# A minibinder interface on a SnoaL-like domain-containing protein

Target, a SnoaL-like domain-containing protein from Pseudomonadota: MPANGDVAELLQLSEESNAALLRGDADRYFALAPLADDFTLMSPFGGKPSRAKQVAEARQSLRQFFKDGTLSVELVQAYSAKDLVVLALIEWVRCAVGGLPAQDWQLRVTLVYRREHFAWRLAHRHADALGPGITLEHAAAIARGEYA

Starting minibinder, 70 residues: MKKKIIIIYFKNGYIVILIIKDGKVIYYVKKPDGSEDVMEFSEELFDFLSSPLLFYLLKNAGKEEVYDLD

This is the structural model for those sequences.
């Protein structure tokens, strides 16, 4: 099977599943992005990684937490093997989160998809904020907890 | 048992109230028009969701109050 077809399929699934999530349609998100048993999520703003159980338990809350969102995706690079695809992306998001007014969210994203029993599962998502960068001094201050 | 209340006041008049007790978080958002929504999360799920709130706080320069209750 050509790897290019898998990349195109997974890029489309990533776009459709995350767009559904941003509209509050958690059922469609999980239908298009079934999680691997060992799934991990690293949040764009830090915190402890989440596992598949925490994310699955969130289904009802996710329906309420994200509203009126739109998404466009820029593929930076794909890395593919027979049963593993990694997507490096930029996500351009506008979304109302937590009942707050909509705002723009720009994220650098890495997705890992693994083929299991003839179906792709999302094994990992890592996201952080897309920004112009910070100085070494600013990064050091953040590491010390001095800029909140 | 221990109970923690966090209140976040945003400059646009929105208020978020978090009540954390027994491994659960109750999330209230109060809007300037007087309406409100409520959501419930496990504490682990709230850790997943709280990063968007922090980002919003940083962009909208809010005031925060924290109460630790016995």
């Amino acid at each position: 099977m050509p790897a290019n077809g898998d990349v195109a399929e997974l890029l489309q699934l990533s776009e459709e599943s995350n767009a559904a999530l941003l509209r509050g349609d958690a059922d469609r998100y999980f239908a298009l992005a079934p999680l691997a048993d060992d799934f991990t999520l690293m949040s764009p703003f830090g915190g402890k990684p989440s596992r598949a159980k925490q994310v699955a338990e969130a289904r009802q809350s996710l329906r309420q937490f994200f509203k009126d969102g739109t998404l466009s995706v820029e593929l930076v690079q794909a890395y593919s093997a027979k049963d593993l695809v990694v997507l490096a992306l930029i996500e351009w998001v506008r979304c109302a989160v937590g009942g707050l007014p909509a705002q723009d969210w720009q994220l650098r994203v890495t997705l890992v998809y693994r083929r299991e029993h003839f179906a792709w599962r999302l094994a990992h998502r890592h996201a952080d904020a897309l920004g112009p960068g910070i100085t070494l001094e600013h990064a050091a201050a953040i590491a010390r907890g001095e800029y909140a | 048992m221990k109970k923690k209340i966090i209140i976040i006041y945003f400059k646009n008049g929105y208020i978020v109230i978090l009540i954390i007790k027994d491994g659960k978080v109750i999330y209230y958002v109060k809007k300037p028009d007087g309406s409100e929504d409520v959501m419930e999360f496990s504490e682990e799920l709230f850790d997943f969701l709280s990063s968007p709130l922090l980002f919003y706080l940083l962009k909208n320069a809010g005031k925060e109050e924290v109460y630790d209750l016995d």

The site on the target comprised a stretch from Leu41 to Ser50, a largely helical segment from Gln54 to Phe66, and the Val97 to Pro101 loop with the residues just beyond it. The starting binder's strands lay mainly against that loop, while its helix reached target residues including Phe45, Ala58, Phe65 and Trp105.

All structures and binding outcomes described here were computed rather than measured. Each design was made by applying script-chosen swaps to the incumbent, the best design up to that point. Swaps always refer to binder residues.

## The strand face and the adjoining helix

After Tyr27Phe+Ser51Val, the binder showed a large loss in predicted affinity relative to the starting design. Binder Tyr27 had rested against target Gly98 and hydrogen-bonded to its backbone, while binder Ser51 had bonded to target Ser43 and touched Phe45. Both swaps removed a hydroxyl, and the variant could not be placed reliably. Lost hydrogen bonding was a plausible cause, although this design did not separate the swaps.

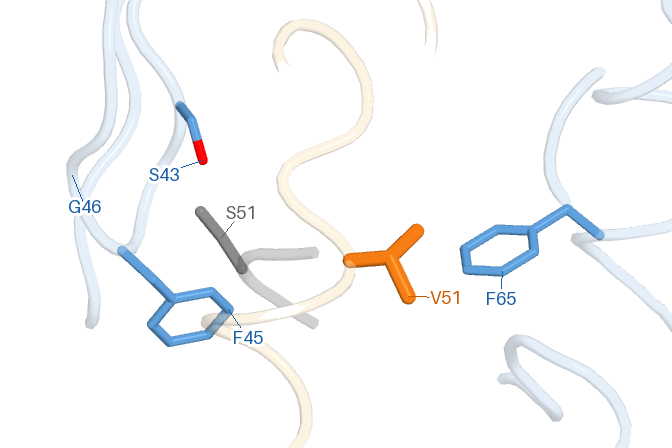
Ser51Val near target Ser43, Phe45, Gly46 and Phe65, with the variant overlaid on the earlier pose, the old side chain gray, the new one orange and target residues blue. Here and below, any dashes link polar atoms that lie close in one sampled model; the discussion ignores those that don't recur across predictions.

What Leu45Arg+Lys59Ile did to modelled binding was weaken it. Binder Leu45 had sat against target Ala58, whereas binder Lys59 had only grazed target Gln103 and Asp104. A long, charged arginine may have suited the small alanine surface poorly, but the new binding geometry was uncertain and either swap could have contributed.

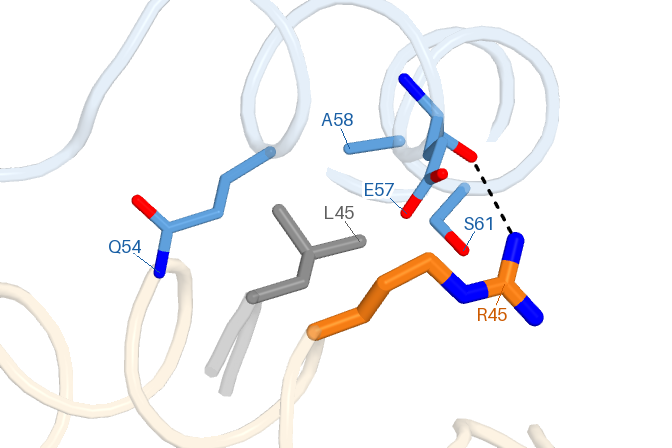
Leu45Arg beside target Gln54, Glu57, Ala58 and Ser61.

Computed against the incumbent, Tyr14Thr+Leu53Ala+Phe55Tyr was negative for binding. Binder Tyr14 had covered target Leu100 and Pro101, binder Leu53 had brushed Leu100, and binder Phe55 had met target Phe45 and Trp105. The swaps shortened the first two side chains and added a hydroxyl to the third. Reduced nonpolar coverage was one possible explanation, with no dependable model of the complex to confirm it.

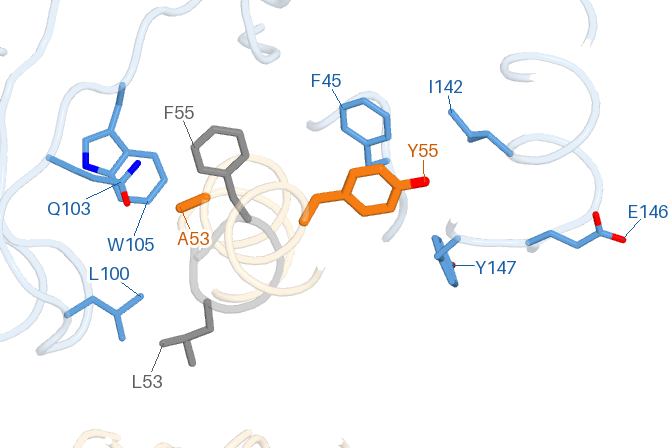
Phe55Tyr and Leu53Ala with target residues including Phe45, Leu100, Gln103 and Trp105.

After Tyr27Phe alone, predicted affinity fell far below the incumbent's. Phenylalanine retained the ring that had lain on target Gly98 but lacked the hydroxyl, and the binder no longer had a well-defined placement. Because glycine has no side chain to shield its backbone, it is an accessible hydrogen-bond partner. This isolated swap suggested that the bond helped anchor the binder, and its loss could have sufficed to explain the first design.

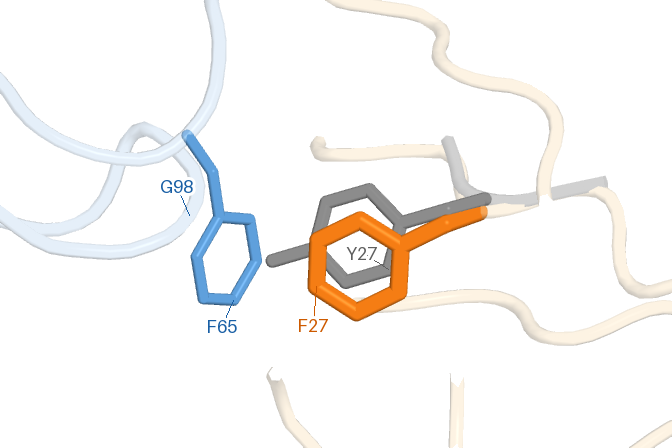
Tyr27Phe, overlaid on the earlier pose, with target Phe65 and Gly98.

The effect of Tyr14Ile was to weaken predicted binding. The tyrosine had spanned target Leu100 and Pro101, and the isoleucine's contacts could not be assigned with confidence. Hydrophobicity alone was apparently insufficient, perhaps because a short, branched side chain lacks the reach and flat face with which an aromatic ring covers proline.

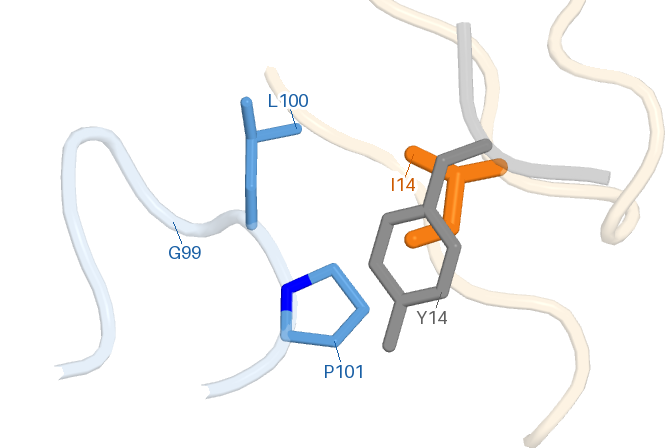
Tyr14Ile next to target Gly99, Leu100 and Pro101.

## The Phe65 and Phe66 patch and the neighbouring loop

For Pro52Phe, the computed comparison with the incumbent was positive for binding. Binder Pro52 had contacted target Val97 and Trp105, whereas the phenylalanine kept Trp105 and reached Phe66 in place of Val97. The larger ring probably filled this aromatic patch better, although removing proline could also have altered the helix backbone. The swap was carried forward in the new incumbent.

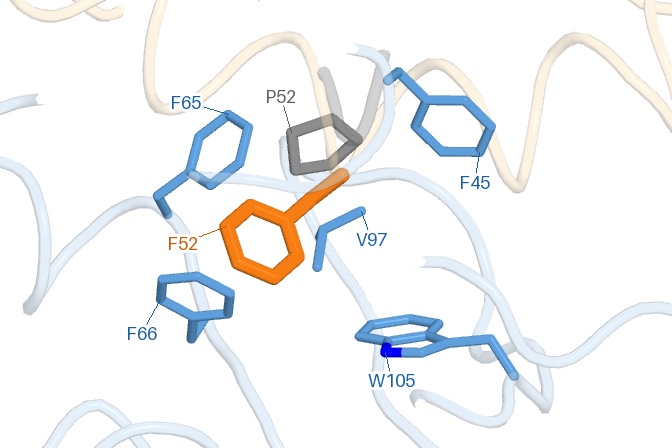
Pro52Phe among target Phe45, Phe65, Phe66, Val97 and Trp105.

After Tyr14Trp+Val16Ser+Tyr56Glu, the binder showed a steep drop in expected affinity. The replaced residues had all touched target Leu100, with both tyrosines also meeting target Pro101 and binder Tyr56 extending to target Gln103. No reliable arrangement emerged for the variant. Placing serine and glutamate around a leucine may have disrupted a nonpolar cluster, and the bulk of tryptophan may have added to the cost.

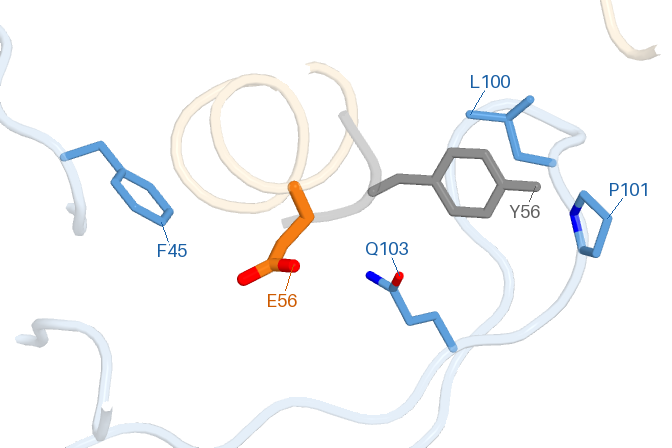
Tyr56Glu, superposed on the earlier pose, with target Phe45, Leu100, Pro101 and Gln103.

What Leu53Gly did to predicted binding was weaken it greatly. In this incumbent, binder Leu53 lay against target Phe65, whereas the glycine made no persistent contact with the target. Glycine both removes a hydrophobic side chain and tends to destabilize helices, and either effect could have accounted for the loss.

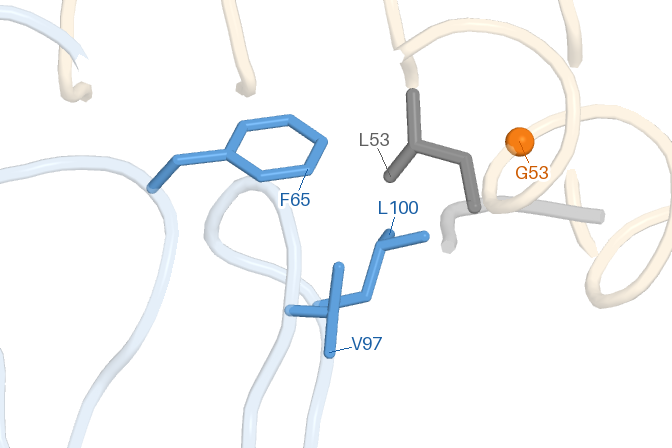
Leu53Gly facing target Phe65, Val97 and Leu100.

Computed against the incumbent, Tyr14Met+Lys31Asn was strongly negative for binding. Binder Tyr14 had lain across target Leu100 and Pro101, while binder Lys31 had made only marginal contact with target Gly99. The variant's position on the target was unresolved. The result fitted a preference for tyrosine at position 14, although a contribution from Lys31Asn could not be excluded.

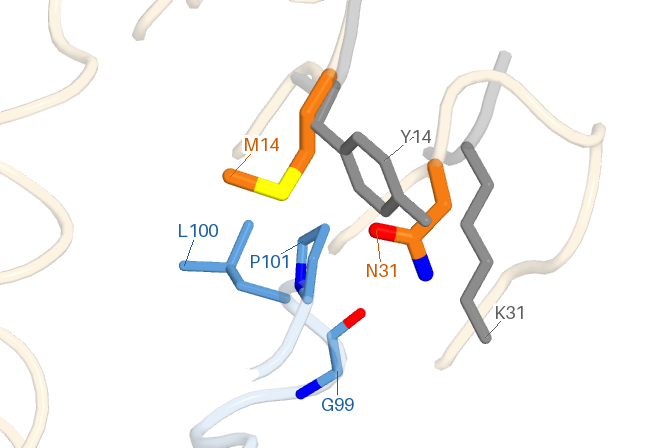
Tyr14Met and Lys31Asn, overlaid on the earlier pose, with target Gly99, Leu100 and Pro101.

After Tyr27Gly+Leu53Phe, modelled affinity was much lower than the incumbent's. Glycine removed both the ring and the hydroxyl that had engaged target Gly98, and phenylalanine replaced the leucine beside target Phe65. The complex could not be modelled with confidence. Given the earlier Tyr27Phe result, losing the tyrosine may have been enough, so little could be concluded about phenylalanine at position 53.

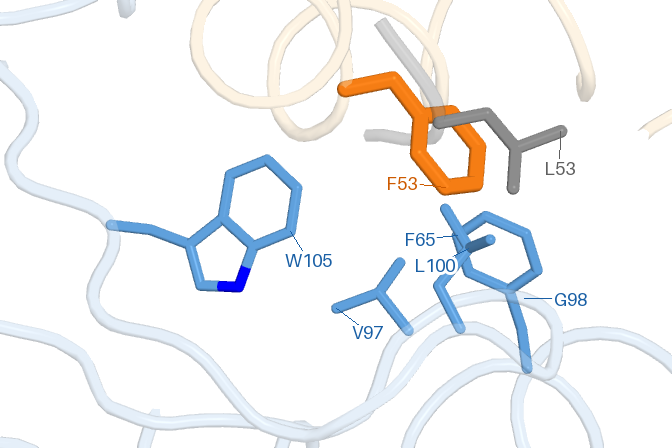
Leu53Phe with target Phe65, Val97, Gly98, Leu100 and Trp105.

## The target helix and the Leu100 contact

The effect of Val16Ile+Leu45Glu+Phe55Pro was to strengthen predicted binding. Binder Ile16 maintained the contact with target Leu100, and position 45 exchanged packing against target Ala58 for a hydrogen bond to Ser61, whose hydroxyl is a natural partner for a carboxylate. Binder Phe48 took up contact with Ala58.

Binder Phe55 had touched target Pro44, Phe45, Trp105, Leu107 and Ala129 and made a backbone hydrogen bond to Gln103, but the proline kept only Phe45. Binder Ser51 also lost target Pro44. The contacts therefore did not fully explain the gain, and no individual swap could be credited. All three entered the incumbent.

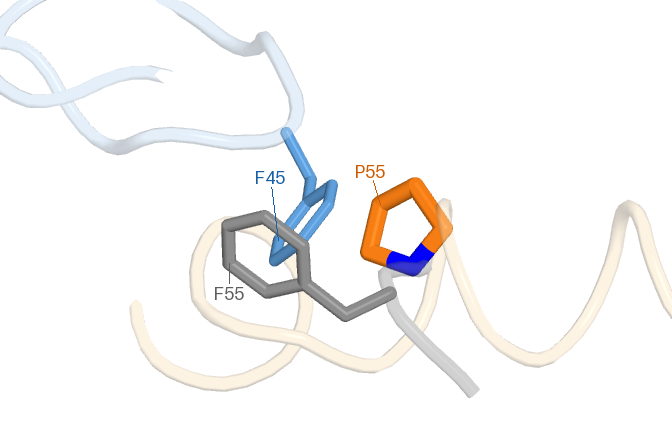
Phe55Pro beside target Phe45, with the old binder overlaid on the new pose.

After Phe10Asn, the binder showed a large loss in computed affinity. Binder Phe10 had pressed against target Leu100, whereas the small, polar asparagine found no stable partner on the target. Binder Tyr9 came into contact with Leu100 but evidently did not compensate, suggesting that position 10 itself needed a substantial nonpolar side chain.

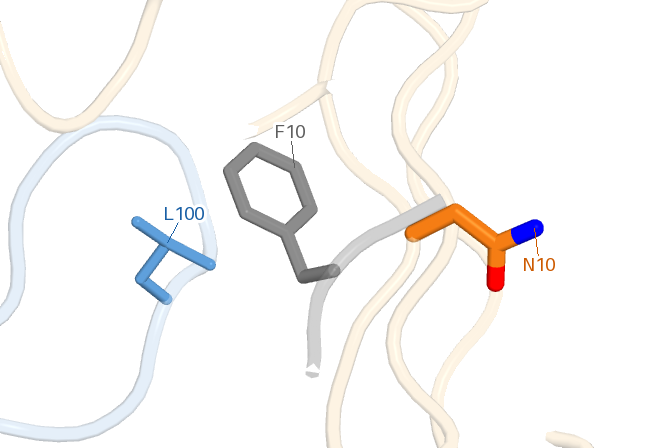
Phe10Asn next to target Leu100.

What Phe48Val+Pro55Phe did to modelled binding was weaken it sharply. Binder Phe48 had reached target Leu41, Ser50 and Ala58, while the valine met Gln54, Val55 and Ala58. The restored binder Phe55 touched target Pro44, Phe45, Leu107 and Ala127 through Ala129. In addition, binder Tyr27, Leu49 and Ser51 gained contacts with target Phe65, Leu62 and Ser43, respectively. These additions did not account for the outcome. Losing the ring that bridged Leu41 and the target helix may have mattered more, but that swap was not isolated.

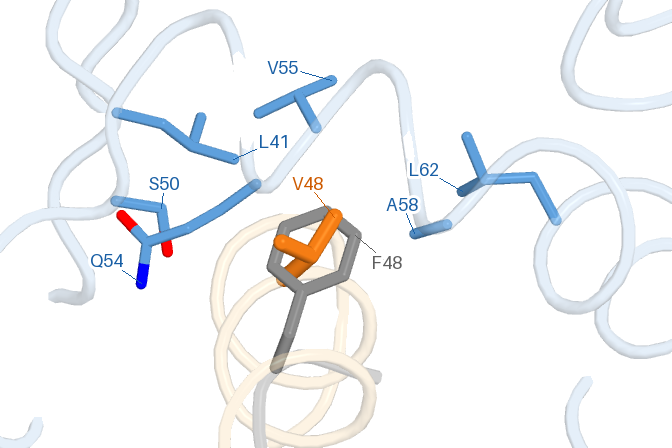
Phe48Val among target Leu41, Ser50, Gln54, Val55, Ala58 and Leu62.

## The Ser43 to Gly47 loop and the wider interface

For Phe10Leu+Tyr56Gly, the computed outcome was strongly negative for binding. Binder Phe10 had contacted target Leu100, while binder Tyr56 had no consistent target contact in this incumbent. The variant gave no trustworthy binding geometry. Leucine may have covered Leu100 less well, or glycine may have loosened the binder helix.

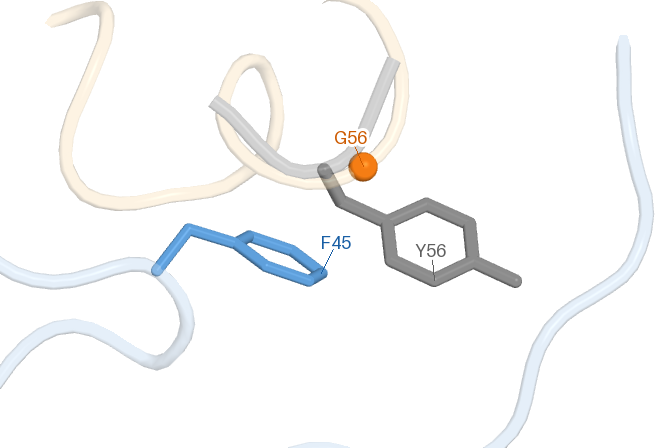
Tyr56Gly, superposed on the earlier pose, with target Phe45.

After Lys31Leu+Phe41Leu+Ser51Glu, predicted affinity was far below the incumbent's. Binder Phe41 had rested on target Ser61 and Phe65, but its replacement only skimmed Ser61, and position 31 lost its faint contact with target Gly99. Binder Glu51 settled against target Pro44, where the serine had lightly touched Ser43 through Gly46.

Elsewhere, binder Tyr27 and Met39 gained target Phe65 and binder Leu49 gained target Leu62, while Met39 left target Gly98 and binder Pro55 left target Phe45. Reduced aromatic packing at position 41 and the new charge at position 51 were both possible causes.

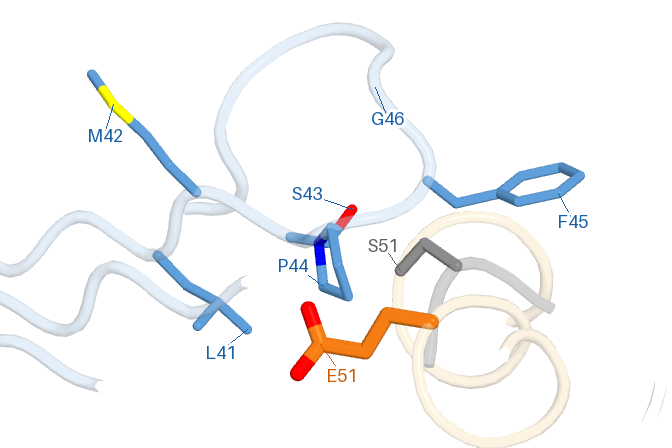
Ser51Glu along target Leu41 through Gly46.

The effect of Ser51Gln+Leu54Lys was to strengthen modelled binding. Where the serine had only grazed the target loop, binder Gln51 lay against target Ser43 and hydrogen-bonded to Ser43 and Ser50. Binder Leu54 had made no lasting target contact, whereas the lysine lay along target Phe45 and bonded to its backbone. Binder Leu49 and Leu58 also gained contacts with target Leu62 and Phe45, respectively. Long side chains with hydrogen-bond donors at their tips appeared to suit this loop, although their separate contributions were unknown. Both swaps were retained.

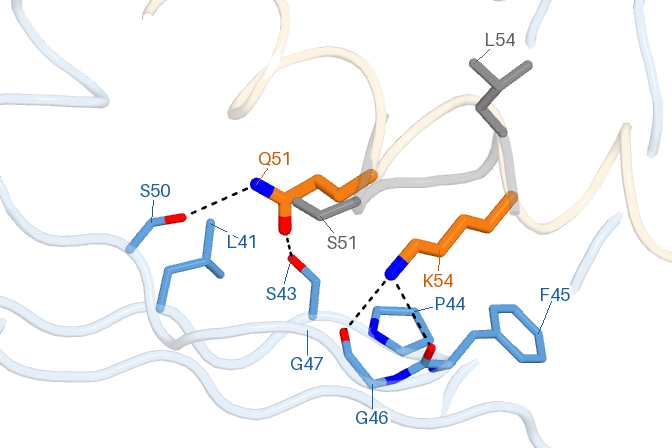
Ser51Gln and Leu54Lys with target Leu41, Ser43 through Gly47, and Ser50.

## The whole interface

The best design overall carried Val16Ile+Leu45Glu+Ser51Gln+Pro52Phe+Leu54Lys+Phe55Pro. Its predicted binding was far better than that of the starting design, and its interface was modelled with confidence.

Final sequence: MKKKIIIIYFKNGYIIILIIKDGKVIYYVKKPDGSEDVMEFSEEEFDFLSQFLKPYLLKNAGKEEVYDLD

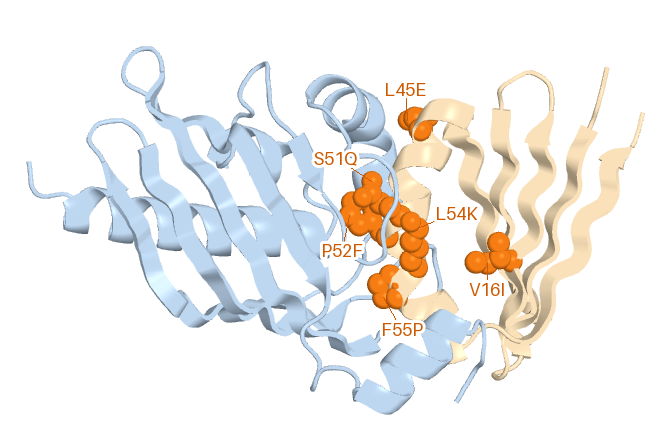
The final complex, with the target pale blue, the binder pale orange and side chains that differ from the start shown as orange spheres.

At the target's Val97 to Pro101 loop, the predictions favored a tyrosine at binder position 27 to bond with the Gly98 backbone, and nonpolar cover for Leu100 and Pro101 from binder Phe10, Tyr14, Ile16 and Tyr56. Against target Phe65 and Phe66, they favored large hydrophobic side chains, supplied by binder Phe41, Phe52 and Leu53. Single swaps supported positions 10, 14, 27, 52 and 53 most directly.

Evidence elsewhere came from combined swaps. The favored binder had an aromatic Phe48 between target Leu41 and Ala58, an acceptor in Glu45 for target Ser61, and long polar side chains in Gln51 and Lys54 for target Ser43, Ser50 and the Phe45 backbone. The predictions argued against removing the binder's Tyr27 hydroxyl, replacing Tyr14, making position 10 small and polar, or placing glycine at position 53. They also gave no reason to pursue additional contacts at the expense of well-placed aromatic rings and hydrogen bonds.